Shaping a minibinder for a fission yeast peptidase M20 protein

The target is the peptidase M20 domain-containing protein C757.05c from Schizosaccharomyces pombe. The site considered here is a helical surface and the loops beside it, where acidic side chains and lysines accompany several nonpolar residues.

Target sequence: GPLNFGYLSWGQHSILEQDSVQLISHQSLLPAGDNLISLHKSLVEIESLGGNEVNVSDFLKSYLESKGLTVELQRVSSNPTVRDNVYAYLGSQRNTKVVLTSHIDTVNPFLPYYIEGDKIHGRGSCDAKSSVAAQIFAMLELMSEGKVQEGDLSLLFVVGEEIDGIGMKTVANKLNADWEVAIFGEPTENKLGVGHKGNFRFDVYAHGKACHSGYPQEGFSAIEFLLRQCVKLMDTDLPKSKLLGPSTINIGTIEGGAAANILAAEAKAEVFIRVAEDIETIRDIAEDLFDTEHSEIKVIQYSPPQYLDYDIPGMDTVVLAYATDIPYLSDRKMKIYLFGPGSIREAHGPNEYVTFSQLFEGLNGYKRMVMYNLR

Starting minibinder, 89 residues: DKVEIEVTYNGRTYEYYFETPEKAIRFIKILLRRIAKRGAKEVTITVTSEDPEELERLAEEIKEALEKLGYKSVEITVEGNKVTITAKE

Predicted starting complex, target first:
């Protein structure tokens, strides 16, 4: 419903006294009471930079309990600061068919809350407190409409997504709740995320035997070996994903050797493959080329491509360039969606905002997604 | 001529897309060698192409690769613009 609180702008000699309205007039442009906009404001005004999330967790516990939900705080760490995930549901049934989830930490630096036109500014106003607020109100509205009951729907809000992922990692390992469907909140411009490419990053260390370059038969060039194997890798035809596009290979650095007149005893390359499909086979290819008598491979990052569910009729889709906490739950047998208000392009910048329409459209989107997955 | 390939083994299904049949067969031969090395007892490959002659050639090349890897039962089923090759140890 509409907010009401004291303030206005007028011609003037109105029924209102100017001095008593001054501070209130800014507040009269904001909804009063307990609604989507007021919750979003409360969340954004609470600083929750990564590693410093306790105040927003405590706020959410109190808020959600006041709405009749059972709330568990899951301790992620106590040192150097208390960091708690928030898990909420109806009654006593901790396992639910659907979970709505997003993160409650924000990137640096803090930016103050303010409204300019149709834009709501502030750090986290888009990423991801817009999703947090919209998800909460999706649940509350569905409850009041009689459309969800105990065991249908839960809320999960995690710490640390922007820095270390420890919140969702702790959920995966220790929360011990089962879901059939997870709906993750991130800025997708209210479109269903279809997936993102994987990351396979590794170092190659090649070993040779130094000798004078005039007598190469007495040595073995690490640089020559590494260069030849890197060319073979780059010449490997990798498939495209219809959904995610092509895999790509980047030899990001290559180095070795001591001097021009000496065969190189050592060489190193740093390789980054953005994986569209079948990371296991791509790893096997890399190991065949580089895990040999003349070299070894050190895996730095090994994250398969993430494919998501996007089967909800009438909703637009998008391929995402950014990473999420989803991989921590990707080994579970469940449907996984990604959806939320606002644009990632504005989210981490100095002018972060979300619009009123984006928030309300996000709320309606979450309600649609929940009802679709409940039946 | 674009080629779509779906491969199922050990309960998992992978989808691949290639700009040319030549790129498809090169990668699939690598993939099948890896699948065989991992000990897969059954592999199903579905190839989709709008060129019937290329579809037939791809199917025969895949069948031949599977037989060289030691799969003894390799059956081909044709269905419109798709061919399914099922190989069993």
């Amino acid at each position: 419903g509409p907010l009401n609180f004291g303030y206005l702008s007028w011609g003037q000699h109105s029924i209102l006294e100017q001095d008593s309205v001054q501070l209130i007039s800014h507040q009269s442009l904001l909804p009063a009471g307990d609604n989507l906009i007021s919750l979003h404001k409360s969340l954004v005004e609470i600083e929750s930079l990564g590693g410093n999330e306790v105040n927003v967790s405590d706020f959410l516990k109190s808020y959600l309990e006041s709405k009749g939900l059972t709330v568990e705080l899951q301790r992620v760490s106590s040192n150097p600061t208390v960091r708690d995930n928030v898990y909420a549901y109806l009654g006593s049934q901790r396992n639910t068919k659907v979970v709505l989830t997003s993160h409650i930490d924000t990137v640096n630096p803090f930016l103050p809350y303010y409204i300019e036109g149709d834009k709501i500014h502030g750090r986290g106003s888009c990423d991801a407190k817009s999703s947090v607020a919209a998800q909460i109100f999706a649940m509350l509205e569905l409850m009041s409409e009689g459309k969800v009951q105990e065991g249908d729907l839960s809320l999960l809000f995690v710490v640390g997504e922007e820095i270390d992922g420890i919140g969702m990692k702790t959920v995966a390992n220790k929360l011990n709740a089962d879901w059939e469907v997870a709906i993750f909140g991130e800025p997708t411009e209210n479109k269903l995320g279809v997936g993102h490419k994987g990351n396979f990053r590794f170092d190659v260390y090649a070993h040779g035997k130094a000798c004078h370059s005039g007598y190469p038969q007495e040595g073995f060039s690490a640089i020559e070996f590494l260069l030849r194997q890197c060319v073979k890798l780059m010449d490997t035809d990798l498939p495209k994903s219809k959904l995610l596009g092509p895999s790509t290979i980047n030899i990001g650095t290559i180095e070795g050797g001591a001097a021009a007149n000496i065969l190189a005893a050592e060489a190193k390359a740093e390789v980054f493959i953005r994986v569209a499909e079948d990371i296991e086979t791509i790893r096997d290819i890399a190991e065949d080329l580089f895990d040999t008598e003349h070299s070894e491979i050190k895996v730095i990052q090994y994250s398969p491509p993430q494919y998501l569910d996007y089967d909800i009729p009438g909703m637009d889709t998008v391929v995402l360039a950014y990473a999420t906490d989803i991989p921590y739950l990707s080994d579970r047998k469940m449907k996984i969606y990604l959806f939320g208000p606002g644009s990632i392009r504005e989210a981490h910048g100095p002018n972060e905002y979300v619009t009123f329409s984006q928030l309300f459209e996000g709320l309606n989107g979450y309600k649609r997604m929940v009802m679709y997955n409940l039946r | 001529d674009k080629v779509e390939i779906e491969v199922t083994y050990n309960g998992r299904t992978y989808e691949y897309y290639f700009e040319t049949p030549e790129k498809a067969i090169r990668f699939i031969k690598i993939l099948l060698r890896r699948i065989a090395k991992r000990g897969a007892k059954e592999v199903t490959i579905t190839v989709t192409s709008e060129d019937p002659e290329e579809l037939e050639r791809l199917a025969e090349e895949i069948k031949e690769a599977l037989e060289k890897l030691g799969y003894k039962s390799v059956e081909i089923t044709v269905e419109g613009n798709k061919v399914t090759i099922t190989a069993k140890e």

All structures and binding effects described here are computed, and none has been tested experimentally. Each design changes residues of the working design, meaning the best binder so far. Initially that is the starting binder, which has no reliably predicted position on the target.

Problem. In the binder's first helix, Glu22 changes to Arg and Arg33 to Glu. Neither original residue has dependable contacts. What is the predicted consequence for binding?

Solution. Predicted binding is unaltered and remains poor. Exchanging these charges gives the binder no definite placement, and the starting design stays.

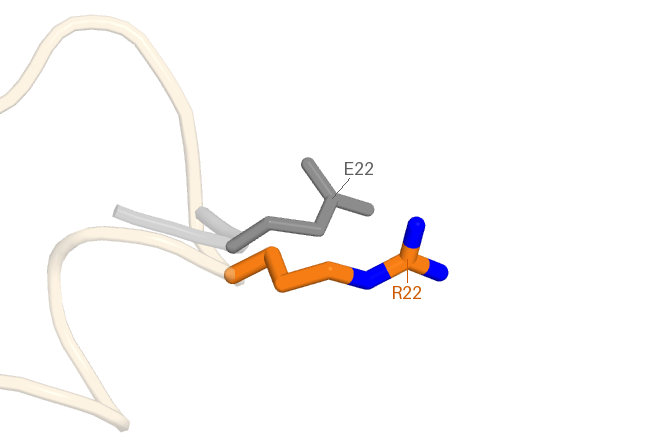
Glu22 to Arg, with the old side chain gray and the new one orange; target residues, blue in the close-ups, are too distant to appear here. Only one of the repeated predictions is pictured each time, with dashes for its possible hydrogen bonds; the text counts only contacts that most of the models share.

Problem. Binder Arg38, in the same helix, also has no established partner. Does changing Arg38 to Lys leave predicted affinity where it was?

Solution. Yes, predicted affinity is just as poor. Trading one positive side chain for another leaves the placement uncertain, and the change is dropped.

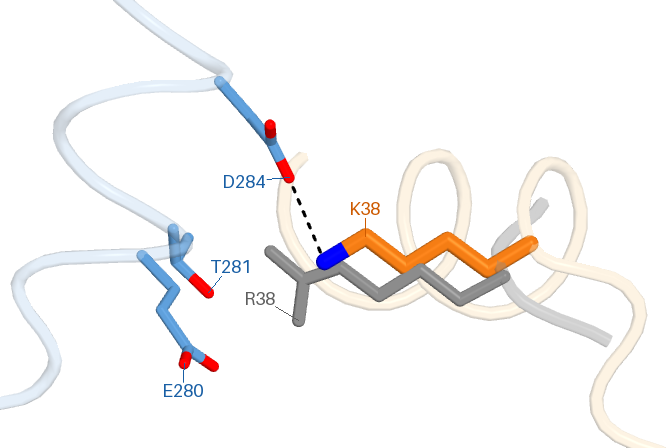
Arg38 to Lys, with target Thr281, Glu280 and Asp284.

Problem. Binder Ile30 lies in the first helix, with no contacts that can be assigned. Does changing Ile30 to Tyr raise predicted binding?

Solution. It does, and the model now places the binder with confidence. Tyr30 rests against target Thr281 and Ile285, and hydrogen-bonds to Asp288 and the backbone of Ile285. A ring tipped with a hydroxyl plausibly suits this meeting of nonpolar and polar surface. This becomes the working design.

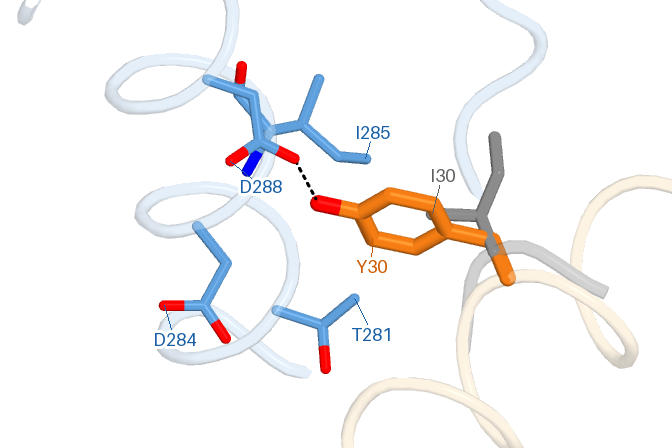
Ile30 to Tyr, with target Thr281, Asp284, Ile285 and Asp288.

Problem. The next design changes Lys23 to Met and Tyr30 to Phe, both in the first helix. Lys23 lies against target Asp237, while Tyr30 meets target Thr281, Ile285 and Asp288. Is the variant predicted to hold on as well as before?

Solution. No, it is predicted to hold on less well, and its placement becomes unreliable. Phe lacks the hydrogen-bonding hydroxyl, and Met removes a positive charge beside an aspartate. Either loss could matter, and neither change is kept.

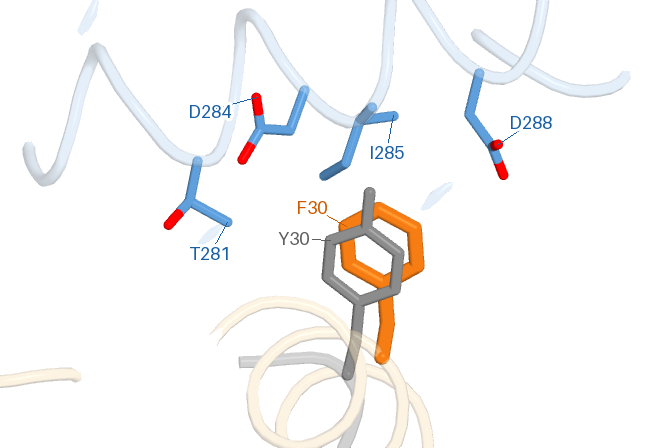
Tyr30 to Phe, with target Thr281, Asp284, Ile285 and Asp288.

Problem. Along the first helix, Tyr30 changes to Leu, Leu31 to Ile and Ile35 to Phe. Tyr30 hydrogen-bonds to the target helix, Leu31 touches target Thr281, and Ile35 has no consistent partner. How would you summarise the expected effect?

Solution. Reduced binding is expected, with no trustworthy arrangement of the complex. Leu cannot replace the tyrosine's side-chain hydrogen bonds, although altered packing at binder positions 31 and 35 could also contribute. The working design stands.

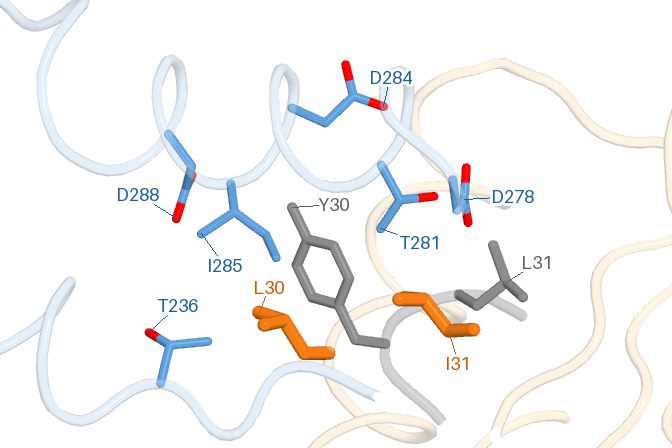
Tyr30 to Leu and Leu31 to Ile, with target Thr236, Asp278, Thr281, Asp284, Ile285 and Asp288.

Problem. Binder Phe18, in the second strand, contacts target Pro239, while Lys23 meets target Asp237 and Tyr30 the target helix. Does changing Phe18 to Trp, Lys23 to Ser and Tyr30 to Met leave predicted affinity intact?

Solution. No, predicted affinity drops sharply, and no new contacts can be trusted. Disturbing three contacting residues together probably removes too much support, but their shares cannot be separated. All three changes are discarded.

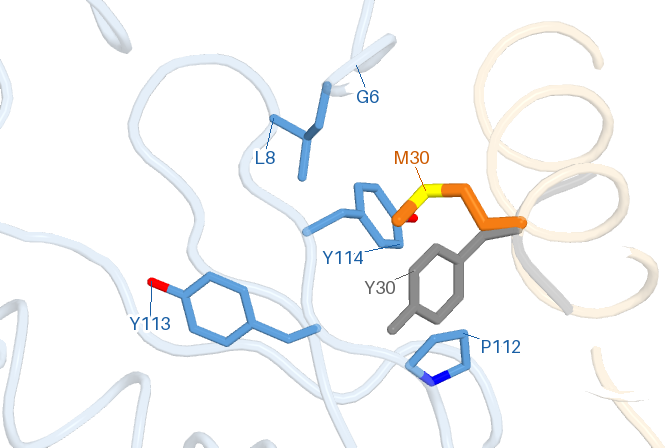
Tyr30 to Met, with the old binder laid onto the new pose and target Gly6, Leu8, Pro112, Tyr113 and Tyr114 drawn.

Problem. Binder Arg12, in the second strand, has no lasting target contact, whereas Tyr30 engages target Thr281, Ile285 and Asp288. Does changing Arg12 to Tyr and Tyr30 to Met raise predicted binding?

Solution. It doesn't; it lowers predicted binding and leaves the placement in doubt. Losing the ring and hydroxyl at position 30 is the likelier cause, though this design does not isolate it. The working design is retained.

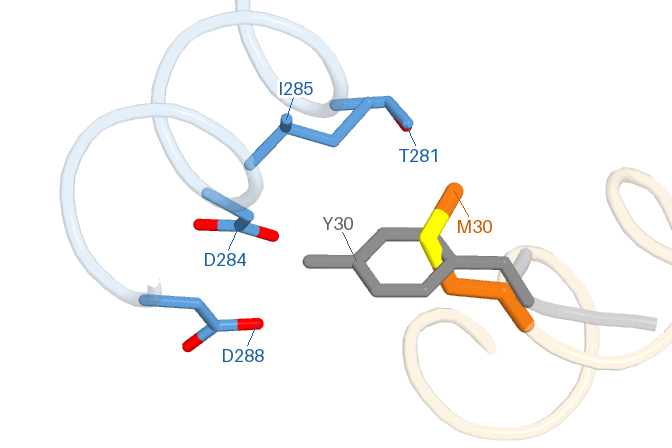
Tyr30 to Met, with target Thr281, Asp284, Ile285 and Asp288.

Problem. Lys2 changes to Glu in a binder loop, together with Glu22 to Arg and Arg26 to Tyr in the first helix. Of the old residues, only Arg26 has a steady contact, a salt bridge to target Asp237. Does the modelled variant still hold on as well?

Solution. Yes, and it is predicted to hold on far better. Glu2 forms a salt bridge with target Lys240, Tyr26 lies against target Thr236 and Ile285, and Arg22 finds no regular partner. Binder Phe18 and Phe27 gain contact with target Leu238, and Phe27 with Asp278, while some contacts disappear, including binder Glu4's salt bridge to target Lys242. Both the complementary charge and a ring spanning the target's loop and helix may help. All three changes enter the working design.

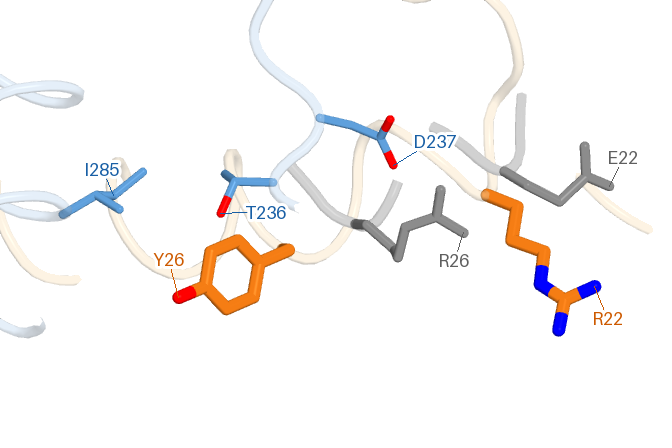
Arg26 to Tyr and Glu22 to Arg, with target Thr236, Asp237 and Ile285.

Problem. Arg12 changes to Glu in the second strand, and Thr20 to Asn in the following loop. Neither old residue consistently touches the target. What is the predicted consequence?

Solution. Predicted binding is essentially unaltered. Asn20 touches target Asp237 and makes a backbone hydrogen bond with it. Binder Phe18 and Glu19 also engage Asp237, and Tyr16 reaches target Pro239, but some packing against target Lys240 and Leu238 is lost. The gains and losses may cancel, and neither change is kept.

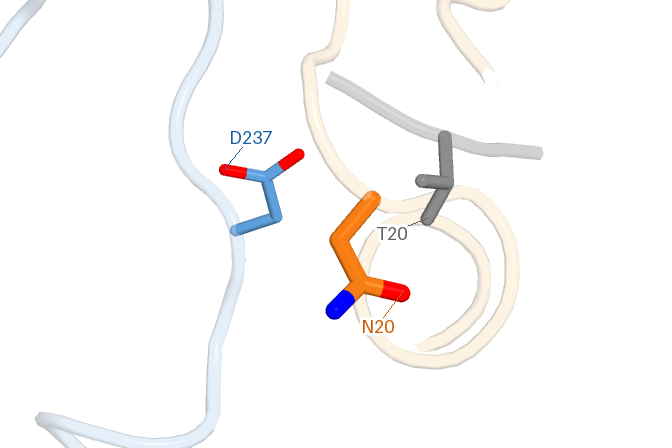
Thr20 to Asn beside target Asp237, with the old binder laid onto the new pose.

Problem. In the second strand, binder Glu15 grazes target Glu277. In the first helix, Ala24 has no steady partner, and Tyr30 now contacts target Ile285 and Asp288, hydrogen-bonding to the latter. Does changing Glu15 to Trp, Ala24 to Ser and Tyr30 to Ile leave predicted affinity intact?

Solution. No, predicted affinity actually increases greatly, and all three changes join the working design. Ile30 fits against target Thr281, Asp284, Ile285 and Asp288. Ser24 only brushes target Asp237, and Trp15 makes no lasting contact. Ile30 was also in the starting binder, so its value appears to depend on its surroundings. Perhaps, with Tyr26 and Glu2 helping to seat the binder, compact packing can replace the hydrogen bond. No single change can be given the credit.

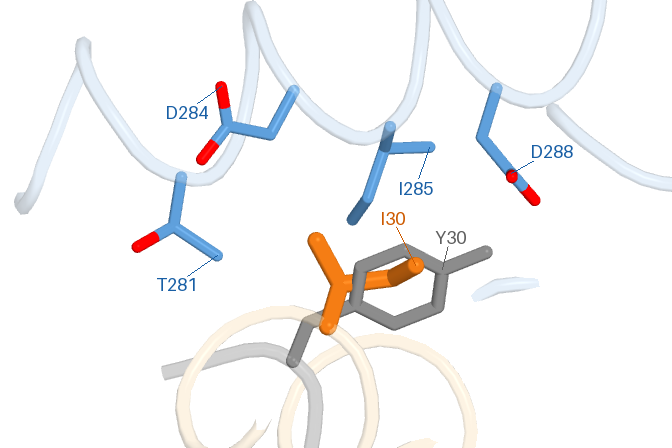
Tyr30 to Ile, with target Thr281, Asp284, Ile285 and Asp288.

Problem. Binder Arg12 and Trp15 in the second strand, and Lys37 in the first helix, lack steady target contacts. Does changing Arg12 to Glu, Trp15 to Thr and Lys37 to Arg raise predicted binding?

Solution. It doesn't; predicted binding is about flat. The replacements find no regular partners either, suggesting that the large ring of Trp15 is dispensable. The working design stays.

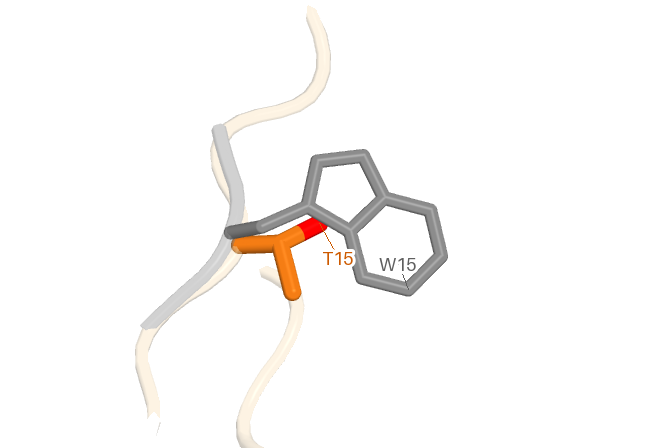
Trp15 to Thr, with no target residue near enough to draw.

Problem. Glu2 changes to Gln, and in the second strand Tyr17 changes to Glu and Phe18 to Leu. Loop residue Glu2 forms a salt bridge with target Lys240. Tyr17 pairs backbones with that lysine and touches both it and target Lys242, while Phe18 covers target Asp237, Leu238 and Pro239. Is the variant expected to hold on as well?

Solution. Yes, it is expected to hold on about as well. Gln2 only skims Lys240, but Glu17 preserves the backbone hydrogen bond and Leu18 covers the same residues. Binder Arg22 and Lys23 gain salt bridges to target Asp235, and Thr20 hydrogen-bonds to target Asp237, possibly offsetting the lost bridge. The changes are not carried forward.

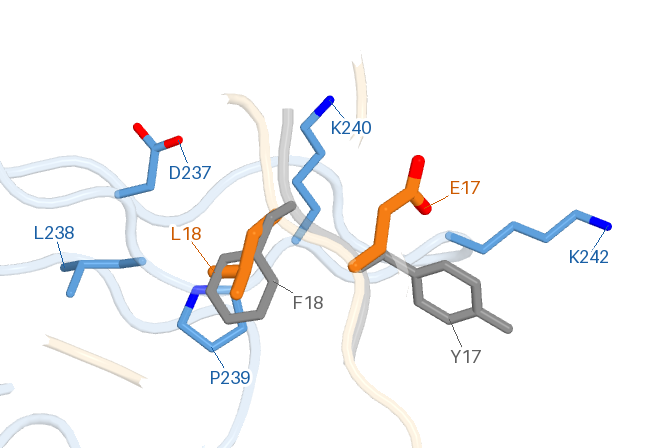
Tyr17 to Glu and Phe18 to Leu, with target Asp237, Leu238, Pro239, Lys240 and Lys242.

Problem. Arg12 changes to Glu in the second strand and Lys37 to Arg in the first helix, this time retaining Trp15. Neither old residue has a consistent target partner. What binding consequence is predicted?

Solution. Predicted binding is practically unaltered, probably because the new residues also stay out of the interface. The working design is unchanged.

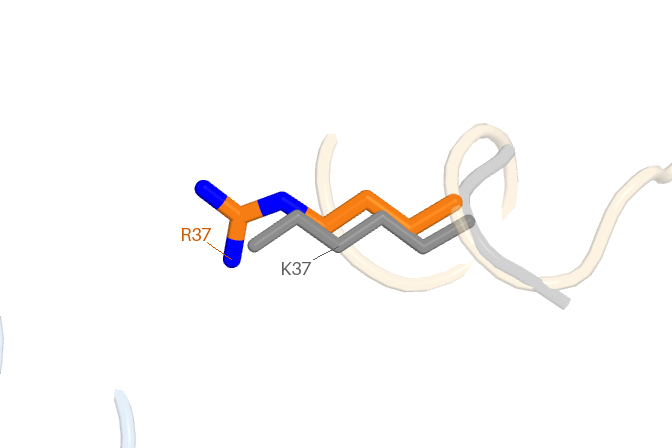
Lys37 to Arg, with no target residue near enough to draw.

Problem. Binder loop residue Glu19 makes a backbone hydrogen bond to target Asp237 and a salt bridge to target Lys240. In the first helix, Tyr26 contacts target Thr236, Ile285 and Leu289 and hydrogen-bonds to Asp288. Does changing Glu19 to Ser and Tyr26 to His leave predicted affinity intact?

Solution. Yes, predicted affinity is roughly intact. Ser19 keeps the backbone bond but loses the salt bridge. His26 touches Thr236 and Leu289 and hydrogen-bonds to Thr236, while binder Lys23 gains a salt bridge to target Asp235. These new interactions may compensate for those lost. Neither change is adopted.

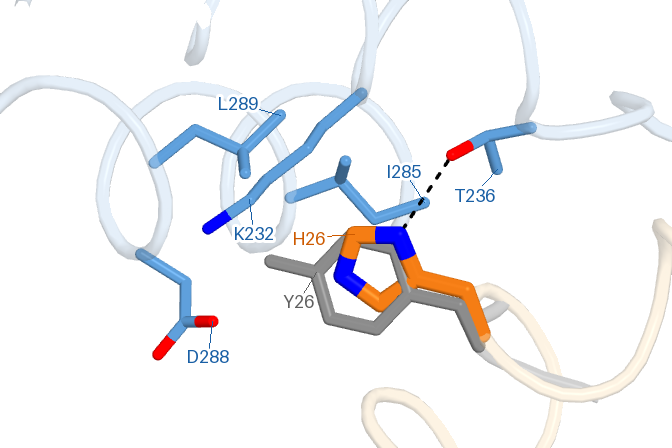
Tyr26 to His, with target Lys232, Thr236, Ile285, Asp288 and Leu289.

The best design overall differs from the start by Lys2 to Glu, Glu15 to Trp, Glu22 to Arg, Ala24 to Ser and Arg26 to Tyr, with position 30 back at Ile. It has a confidently modelled interface and is predicted to bind far better than the starting binder.

Final sequence: DEVEIEVTYNGRTYWYYFETPRKSIYFIKILLRRIAKRGAKEVTITVTSEDPEELERLAEEIKEALEKLGYKSVEITVEGNKVTITAKE

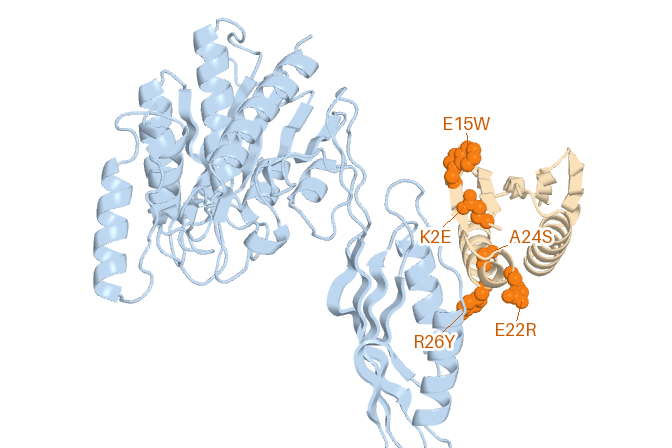
The final complex, with the target pale blue, the binder pale orange and side chains that differ from the start as orange spheres.

The predictions favor a binder helix that lays rings at positions 26 and 27, and Ile at 30, around target Ile285 and its neighbours. Tyr or His appears to serve at 26. Positive side chains complement the acidic rim: in the final model, binder Arg33 pairs with target Asp288, Arg34 with Asp278, Glu280 and Asp284, and Arg38 with Glu280, although their individual contributions are not established.

Along the target loop, the predictions favor backbone hydrogen bonds from binder positions 17, 19 and 20, with Tyr16 and a nonpolar Phe or Leu at 18 against target Pro239. Binder Lys23 sits by target Asp235 and Asp237, and Glu2 complements target Lys240, though that salt bridge seems replaceable. Changes at binder positions 12 and 37 offer little. The main thing to avoid appears to be removing a hydrogen-bonding anchor such as Tyr30 before the rest of the interface can hold the binder in place.